# A nanobody meets an ABM domain

The target is an ABM domain-containing protein from Actinomycetes, possibly just one domain of it. Its binding site spans helices, strands and an adjoining loop.

Target sequence: MIIVAGHLLVDRHARAGYLDGCRAVVEQARAAEGCLDFAISPDLLDDGRINVYERWRDADSLHAFRGSGPSDEQSGEIASADVREFDTDAGRPAGG

Starting binder, a 119-residue nanobody: QGQLVESGGGLVQPGGSLRLSCADAGSLDYYGSYAWYRQAPGKERELVARIAAYNRKSYADFVKGRFTISRDNAKSTLYLQMNSLKPEDTAMYYCARLVGEEGKYYAYWGQGTRVTVSA

Predicted starting complex, target first:
Amino acid sequence: MIIVAGHLLVDRHARAGYLDGCRAVVEQARAAEGCLDFAISPDLLDDGRINVYERWRDADSLHAFRGSGPSDEQSGEIASADVREFDTDAGRPAGG
Amino acid sequence: QGQLVESGGGLVQPGGSLRLSCADAGSLDYYGSYAWYRQAPGKERELVARIAAYNRKSYADFVKGRFTISRDNAKSTLYLQMNSLKPEDTAMYYCARLVGEEGKYYAYWGQGTRVTVSA
Repeated sequence: MIIVAGHLLVDRHARAGYLDGCRAVVEQARAAEGCLDFAISPDLLDDGRINVYERWRDADSLHAFRGSGPSDEQSGEIASADVREFDTDAGRPAGG
Repeated sequence: QGQLVESGGGLVQPGGSLRLSCADAGSLDYYGSYAWYRQAPGKERELVARIAAYNRKSYADFVKGRFTISRDNAKSTLYLQMNSLKPEDTAMYYCARLVGEEGKYYAYWGQGTRVTVSA
């Protein structure tokens, strides 16, 4: 199982437009074979930050999405990204 | 962080096509931002096309519909497909990796590839 998690940084005035254009990406990813979870979200405190969370059954599923994923035009600037992949087992429900 | 190396430029007639390539000696970051810029003699460098996380793309108004930016992460290569070329597209074309913080960004530039469109 692969978890992909981290963040993107954009100009704070461009974040809303970038997120709006990501609606199709989230819809297509959540329908993709092997996608277990997928979210792109504005950060609560930093208005130029976008948080990314993906969970994929295996590397093949992830790479198939990245290679054949939709390419929609959008406006907005992405200045940087800090997103990592983690090989994991299925994990367990968090206590509490 | 590799070096960016452009190729695929050349001399072409108006209406023709070229595909520019930009190889990243390291590897392309699927979540990173990359761009093509151009600079004609005596002019400022201007944005042509950008690609960002999830293959989100944007284009300058003057090239929209004629050029397509793409990347192949397996081959670590960024592309610019240029169709319906016009003499005003003559320029040095550069690829760049965009990195930023707090509303500013910095570009890591390649050396450029020349495109000349003339009869």

Every structure and outcome here is a prediction, with no binding experiment behind it. Numbering is sequential along each chain, not by an antibody scheme. Each variant is built on and compared with the best design so far, called the template. Residues belong to the binder unless marked as the target's.

## CDR2 and its neighbors

Q: Tyr54 lies against target Val25, Phe38 and Ile40 and hydrogen-bonds to target Glu54, while Arg56 contacts target Tyr18, Gly21 and Gln74. What does p.Tyr54Trp + p.Arg56Phe do?

A: The predicted effect is positive, and this variant becomes the template. Trp54 keeps tyrosine's contacts and adds target Leu8 and Val52; Phe56 meets target Cys22, Val25 and Gln74. The larger indole plausibly fills this hydrophobic pocket better, though either substitution could be responsible.

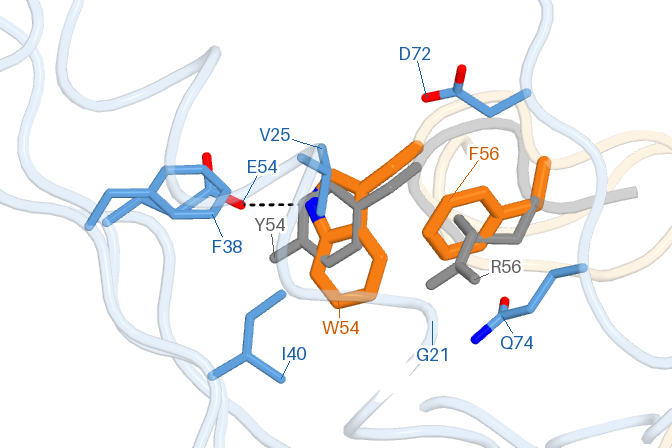
Substitutions p.Tyr54Trp + p.Arg56Phe near target Val25, Phe38 and Gln74, with old side chains gray, new ones orange and target residues blue. Here and below, any dashes link polar atoms that lie close in one sampled model; a bond that most other predictions lack is treated as absent in the text.

Q: Ser33 only grazes target Ile78 and Ala79, while Trp54 occupies the pocket. How does p.Ser33Leu + p.Trp54Leu fare?

A: Its predicted effect is negative. The binder shifts, and Leu33 settles against target Ile78, Ala79 and Ser80, but of the pocket contacts Leu54 retains only target Val25. Underfilling the pocket probably outweighs the gains.

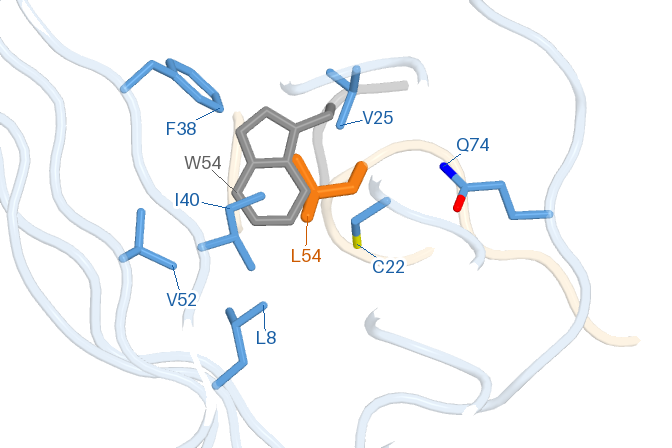
Substitution p.Trp54Leu among target Leu8, Val25, Phe38 and Ile40.

Q: Tyr30 rests on target Arg66, and Tyr59 brushes target Glu73. What follows from p.Tyr30Asp + p.Tyr59Asn?

A: A strongly negative predicted effect. Asp30 forms a salt bridge with target Arg66 but sits near target Glu85, and Tyr31 loses its hydrogen bond to that arginine. Charge repulsion and the missing ring may cost more than the bridge repays.

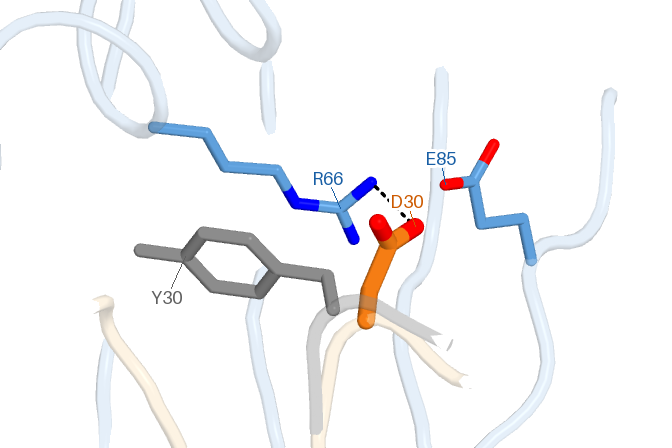
Substitution p.Tyr30Asp beside target Arg66 and Glu85.

Q: With Trp54 in the pocket and Gly103 skimming target Asp11, what comes of p.Trp54Ser + p.Gly103Leu?

A: The predicted effect is strongly negative. No reliable binding arrangement emerges, so new contacts cannot be read. Serine is presumably too small and polar for the pocket.

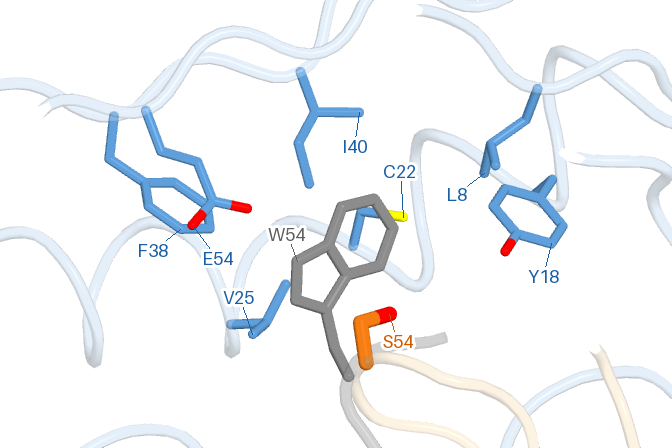
Substitution p.Trp54Ser, overlaid on the template's pose, near target Val25, Phe38 and Ile40.

## CDR3 and the pocket

Q: Glu102 has no stable target partner, and Gly103 lightly meets target Asp11. What about p.Glu102Arg + p.Gly103Tyr?

A: Here the predicted effect is negative. Arg102 gains a salt bridge to target Asp46, while Tyr103 finds no lasting contact. These contacts do not explain the decline.

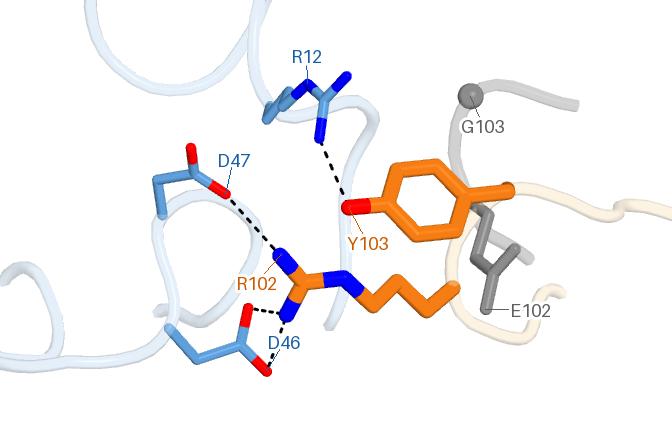
Substitutions p.Glu102Arg + p.Gly103Tyr near target Arg12, Asp46 and Asp47, with the template overlaid on the new pose.

Q: Tyr31 contacts target Val4 and Val83 and hydrogen-bonds to target Glu54 and Arg66; Trp54 fills the pocket. What happens with p.Tyr31Val + p.Trp54Met?

A: The pair has a strongly negative predicted effect. The binder cannot be placed with confidence, perhaps because two aromatic anchors disappear together.

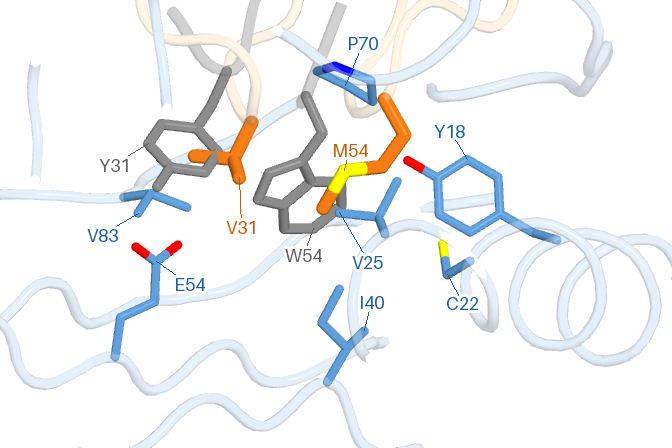
Substitutions p.Tyr31Val + p.Trp54Met with target Val25, Ile40, Glu54 and Val83.

Q: Tyr30 leans on target Arg66, and Gly100 grazes target Ile78, Ala79 and Ser80. How does p.Tyr30His + p.Gly100Glu compare?

A: Its predicted effect is strongly negative. His30 still meets the arginine, and Glu100 only brushes target Leu9 and Ser80. The contacts explain little; the loop may need glycine's flexibility, or histidine may replace tyrosine poorly.

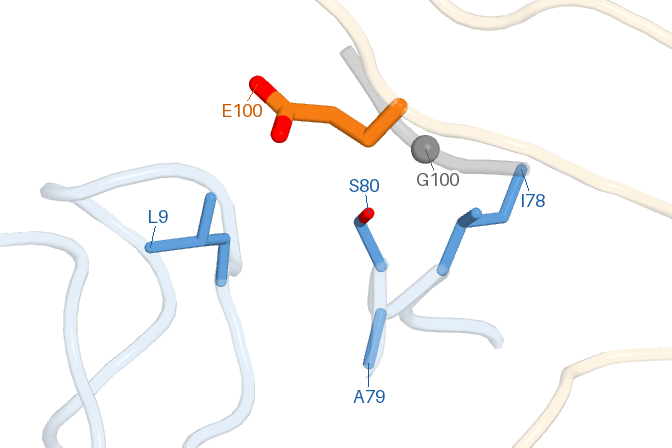
Substitution p.Gly100Glu near target Leu9, Ile78, Ala79 and Ser80.

Q: Trp54 spans the pocket, while Ser58 scarcely reaches target Gln74. What does p.Trp54Met + p.Ser58Tyr bring?

A: A negative predicted effect. Met54 touches target Tyr18, Cys22, Val25 and Ile40, and Tyr58 meets target Glu73. Methionine is hydrophobic but lacks the indole's breadth and hydrogen-bond donor, a likely handicap.

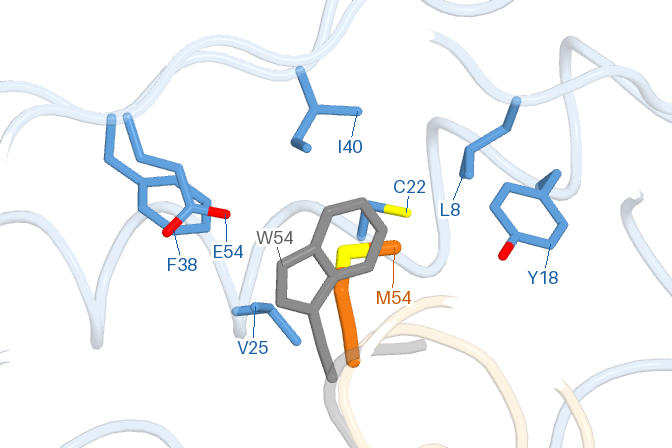
Substitution p.Trp54Met among target Tyr18, Cys22, Val25 and Ile40.

Q: Tyr31 engages target Val4, Val83, Glu54 and Arg66, and Ala53 skims target Tyr18. Where does p.Tyr31Asp + p.Ala53Val lead?

A: The predicted effect is strongly negative, and no dependable pose results. A short carboxylate probably suits neither the target's valines nor its Glu54, although Val53 may contribute.

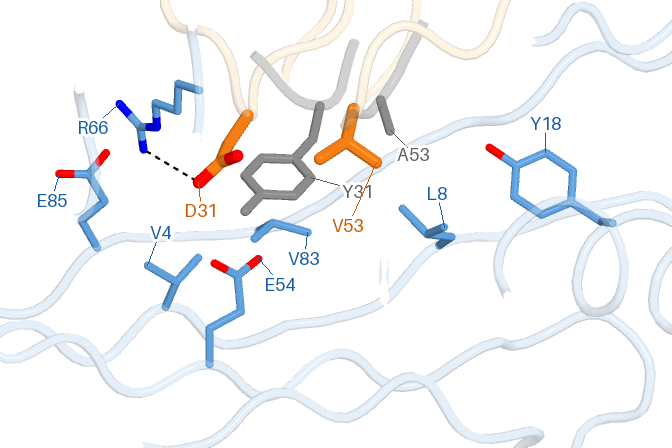
Substitutions p.Tyr31Asp + p.Ala53Val near target Val4, Tyr18, Glu54 and Val83.

## CDR1 and the surrounding surface

Q: Neither Gly32 nor Glu102 holds a steady target contact. What results from p.Gly32Leu + p.Glu102Gly?

A: The predicted effect is positive, and both substitutions enter the template. Leu32 rests on target Ile78, and Gly102 grazes target Asp11. Tyr31 trades its hydrogen bonds and its contact with target Val4 for target Leu8 and Ala81, while Ser33 hydrogen-bonds to target Glu77. Better hydrophobic packing may explain the gain, but removing the glutamate could also matter.

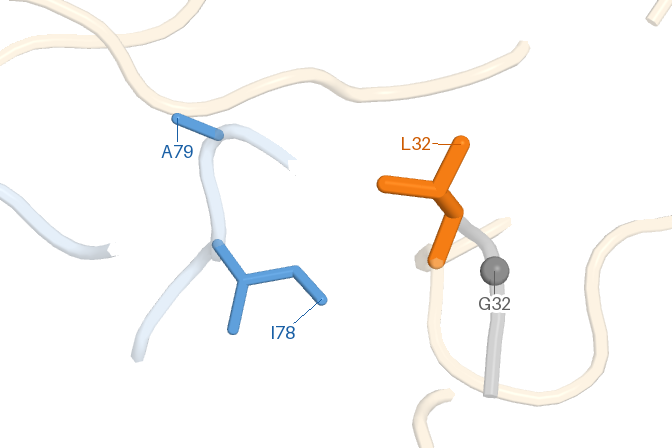
Substitution p.Gly32Leu beside target Ile78 and Ala79.

Q: Tyr31 now sits among target Leu8, Ala81 and Val83, and Tyr105 lies against target Glu77. What does p.Tyr31Phe + p.Tyr105Thr do?

A: With a positive predicted effect, it becomes the template. Both new residues keep their predecessors' partners, so the contacts offer no clear cause. The hydroxyl at position 31 appears dispensable here.

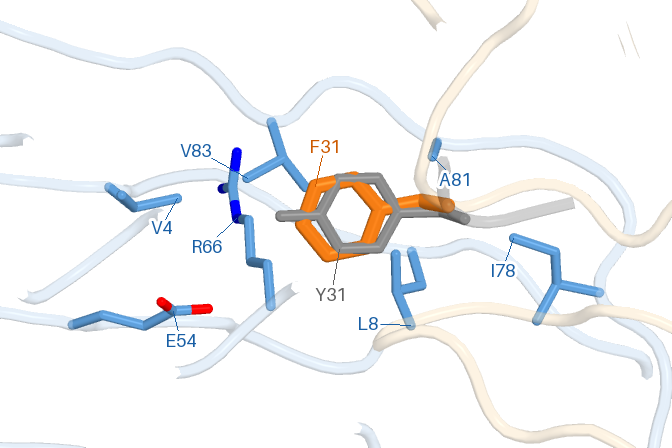
Substitution p.Tyr31Phe among target Leu8, Ala81 and Val83.

Q: Trp54 still fills the pocket and bonds to target Glu54; Gly102 brushes target Asp11. How does p.Trp54Tyr + p.Gly102Arg fare?

A: The predicted effect proves strongly negative. Tyr54 keeps only target Val25 and Ile40, without the hydrogen bond, and Arg102 hardly reaches target Asp11. Poorer pocket filling is a likely cause, though Arg102 also appeared in an earlier losing variant.

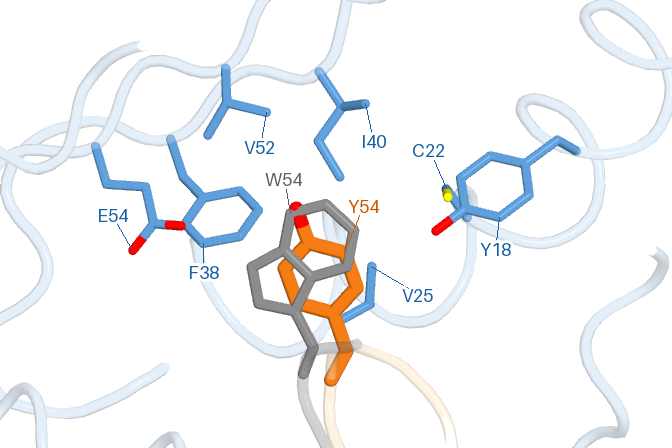
Substitution p.Trp54Tyr with target Val25, Phe38, Ile40 and Glu54.

Q: Tyr30 contacts target Arg66, and Leu98 contacts target Glu77. What about p.Tyr30Gln + p.Leu98Tyr?

A: This variant has a strongly negative predicted effect. Gln30 adds a hydrogen bond to the arginine, and Tyr98 reaches target Ala79. However, Val99 loses that alanine, and Arg50 loses target Gln74 and Ser75. The bulkier Tyr98 may unsettle the fit along this loop, or the ring at position 30 may be missed.

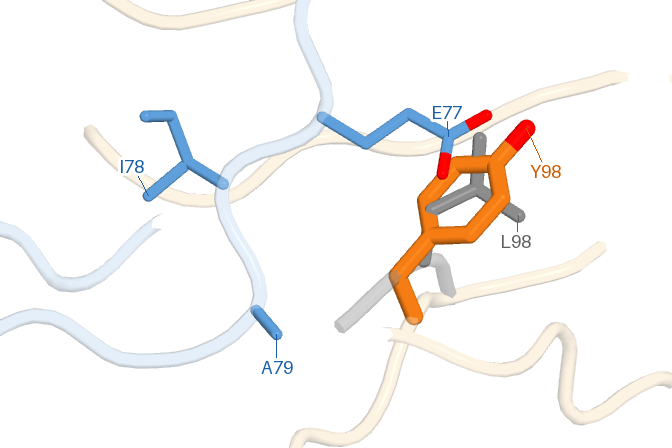
Substitution p.Leu98Tyr near target Glu77, Ile78 and Ala79, with the template overlaid on the new pose.

Q: Tyr30 lies on target Arg66, and Phe31 on target Leu8, Ala81 and Val83. What if p.Tyr30Phe + p.Phe31Tyr exchanges them?

A: The predicted effect is about neutral, so the template stays. Both rings keep those partners, suggesting that aromatic shape matters more than hydroxyl placement, although opposing effects could cancel.

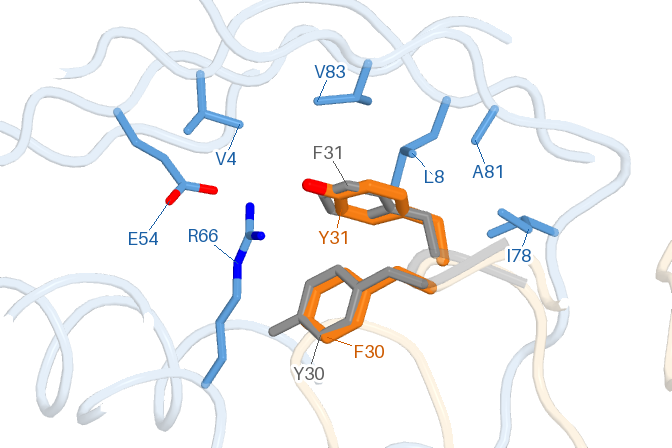
Substitutions p.Tyr30Phe + p.Phe31Tyr near target Leu8, Arg66, Ala81 and Val83.

## The target's loop and the pocket rim

Q: Leu32 touches target Ile78 and Ser80, while Leu98 rests on target Glu77. What follows from p.Leu32Tyr + p.Leu98Gln?

A: A strongly negative predicted effect. Tyr32 keeps leucine's partners and hydrogen-bonds to the backbone of target Ala81, but Phe31 loses that residue and Val99 loses target Ala79. Gln98 only grazes target Glu77. The new bond seemingly cannot offset looser packing nearby.

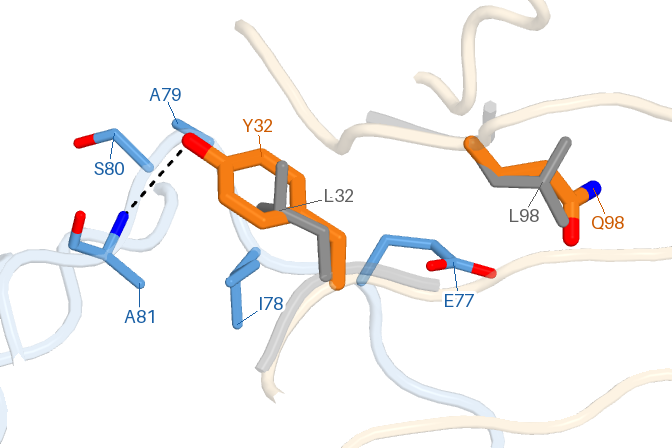
Substitutions p.Leu32Tyr + p.Leu98Gln along target Glu77 through Ala81.

Q: Starting from the same leucines, against target Ile78, Ser80 and Glu77, how does p.Leu32Lys + p.Leu98Ile compare?

A: Its predicted effect is negative. Ile98 keeps target Glu77, but Lys32 merely skims target Ile78, and Phe31 loses target Leu8 and Ala81. A charge at position 32 may disturb this hydrophobic cluster.

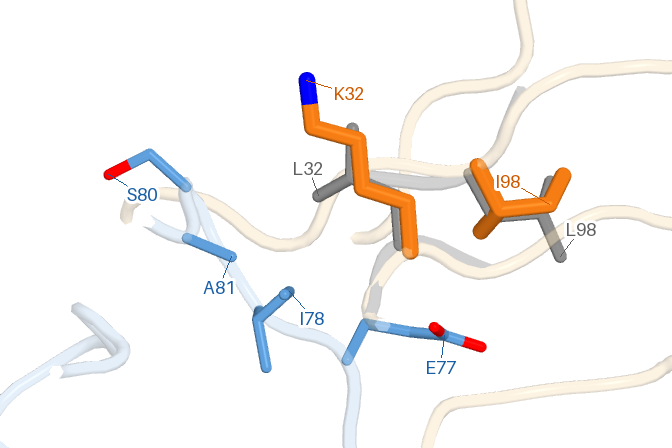
Substitutions p.Leu32Lys + p.Leu98Ile beside target Glu77, Ile78, Ser80 and Ala81.

Q: Ala53 lightly contacts target Tyr18, as Gly103 does target Asp11. What comes of p.Ala53Tyr + p.Gly103Lys?

A: The predicted effect is strongly negative. Tyr53 reaches target Leu8, which both Phe31 and Trp54 lose, while Lys103 brushes target Asp11 and His13. The added ring probably crowds its aromatic neighbors.

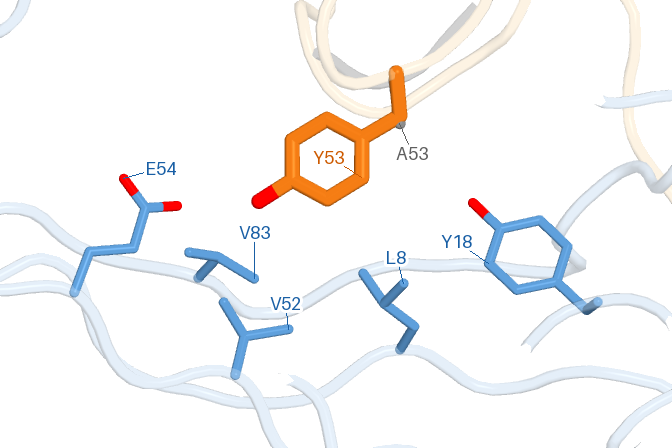
Substitution p.Ala53Tyr near target Leu8, Tyr18 and Val52.

Q: Tyr30 rests against target Arg66, and Trp54 sits in the pocket. What happens with p.Tyr30Glu + p.Trp54His?

A: Together they have a strongly negative predicted effect, leaving no trustworthy pose. Histidine may underfill the pocket, and Glu30 may be repelled by target Glu85.

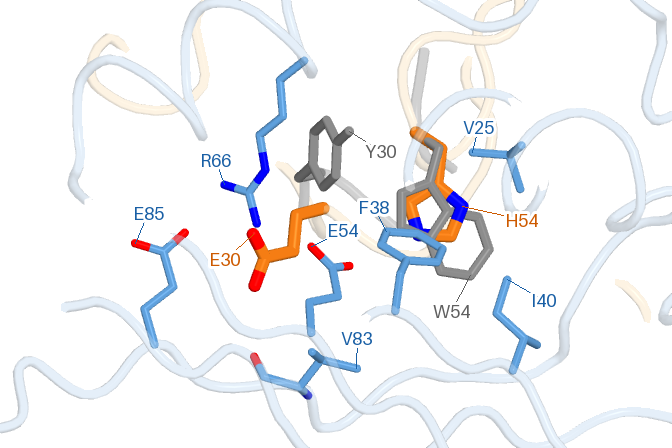
Substitutions p.Tyr30Glu + p.Trp54His, overlaid on the template's pose, near target Phe38, Glu54, Arg66 and Glu85.

## The whole interface

The best design carries p.Tyr31Phe + p.Gly32Leu + p.Tyr54Trp + p.Arg56Phe + p.Glu102Gly + p.Tyr105Thr. Against the start, the predicted effect is strongly positive, and the interface is modelled with moderate confidence.

Final sequence: QGQLVESGGGLVQPGGSLRLSCADAGSLDYFLSYAWYRQAPGKERELVARIAAWNFKSYADFVKGRFTISRDNAKSTLYLQMNSLKPEDTAMYYCARLVGEGGKTYAYWGQGTRVTVSA

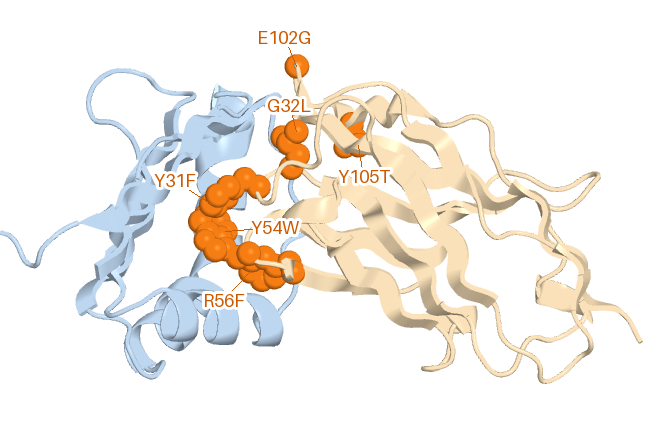
The final complex, with the target pale blue, the binder pale orange and side chains that differ from the start as orange spheres.

Because substitutions came in pairs, individual preferences are inferences. The predictions favor tryptophan at position 54, filling the pocket of target Leu8, Val25, Phe38, Ile40 and Val52 while hydrogen-bonding to target Glu54, with Phe56 alongside. In CDR1 they favor tyrosine or phenylalanine at both 30, against target Arg66, and 31, against target Leu8, Ala81 and Val83, followed by leucine at 32 on target Ile78.

Along target Gln74 through Ala79, the favored design takes polar bonds from Ser33, Arg50 and the Gly100 backbone, and packing from Leu98, Val99 and Thr105. The predictions disfavor smaller residues at 54, acids at 30 or 31, added bulk at 53, 100 or 103, arginine at 102, and replacing the leucines at 32 and 98. They favor preserving the hydrophobic fit over gaining a salt bridge or hydrogen bond at its expense.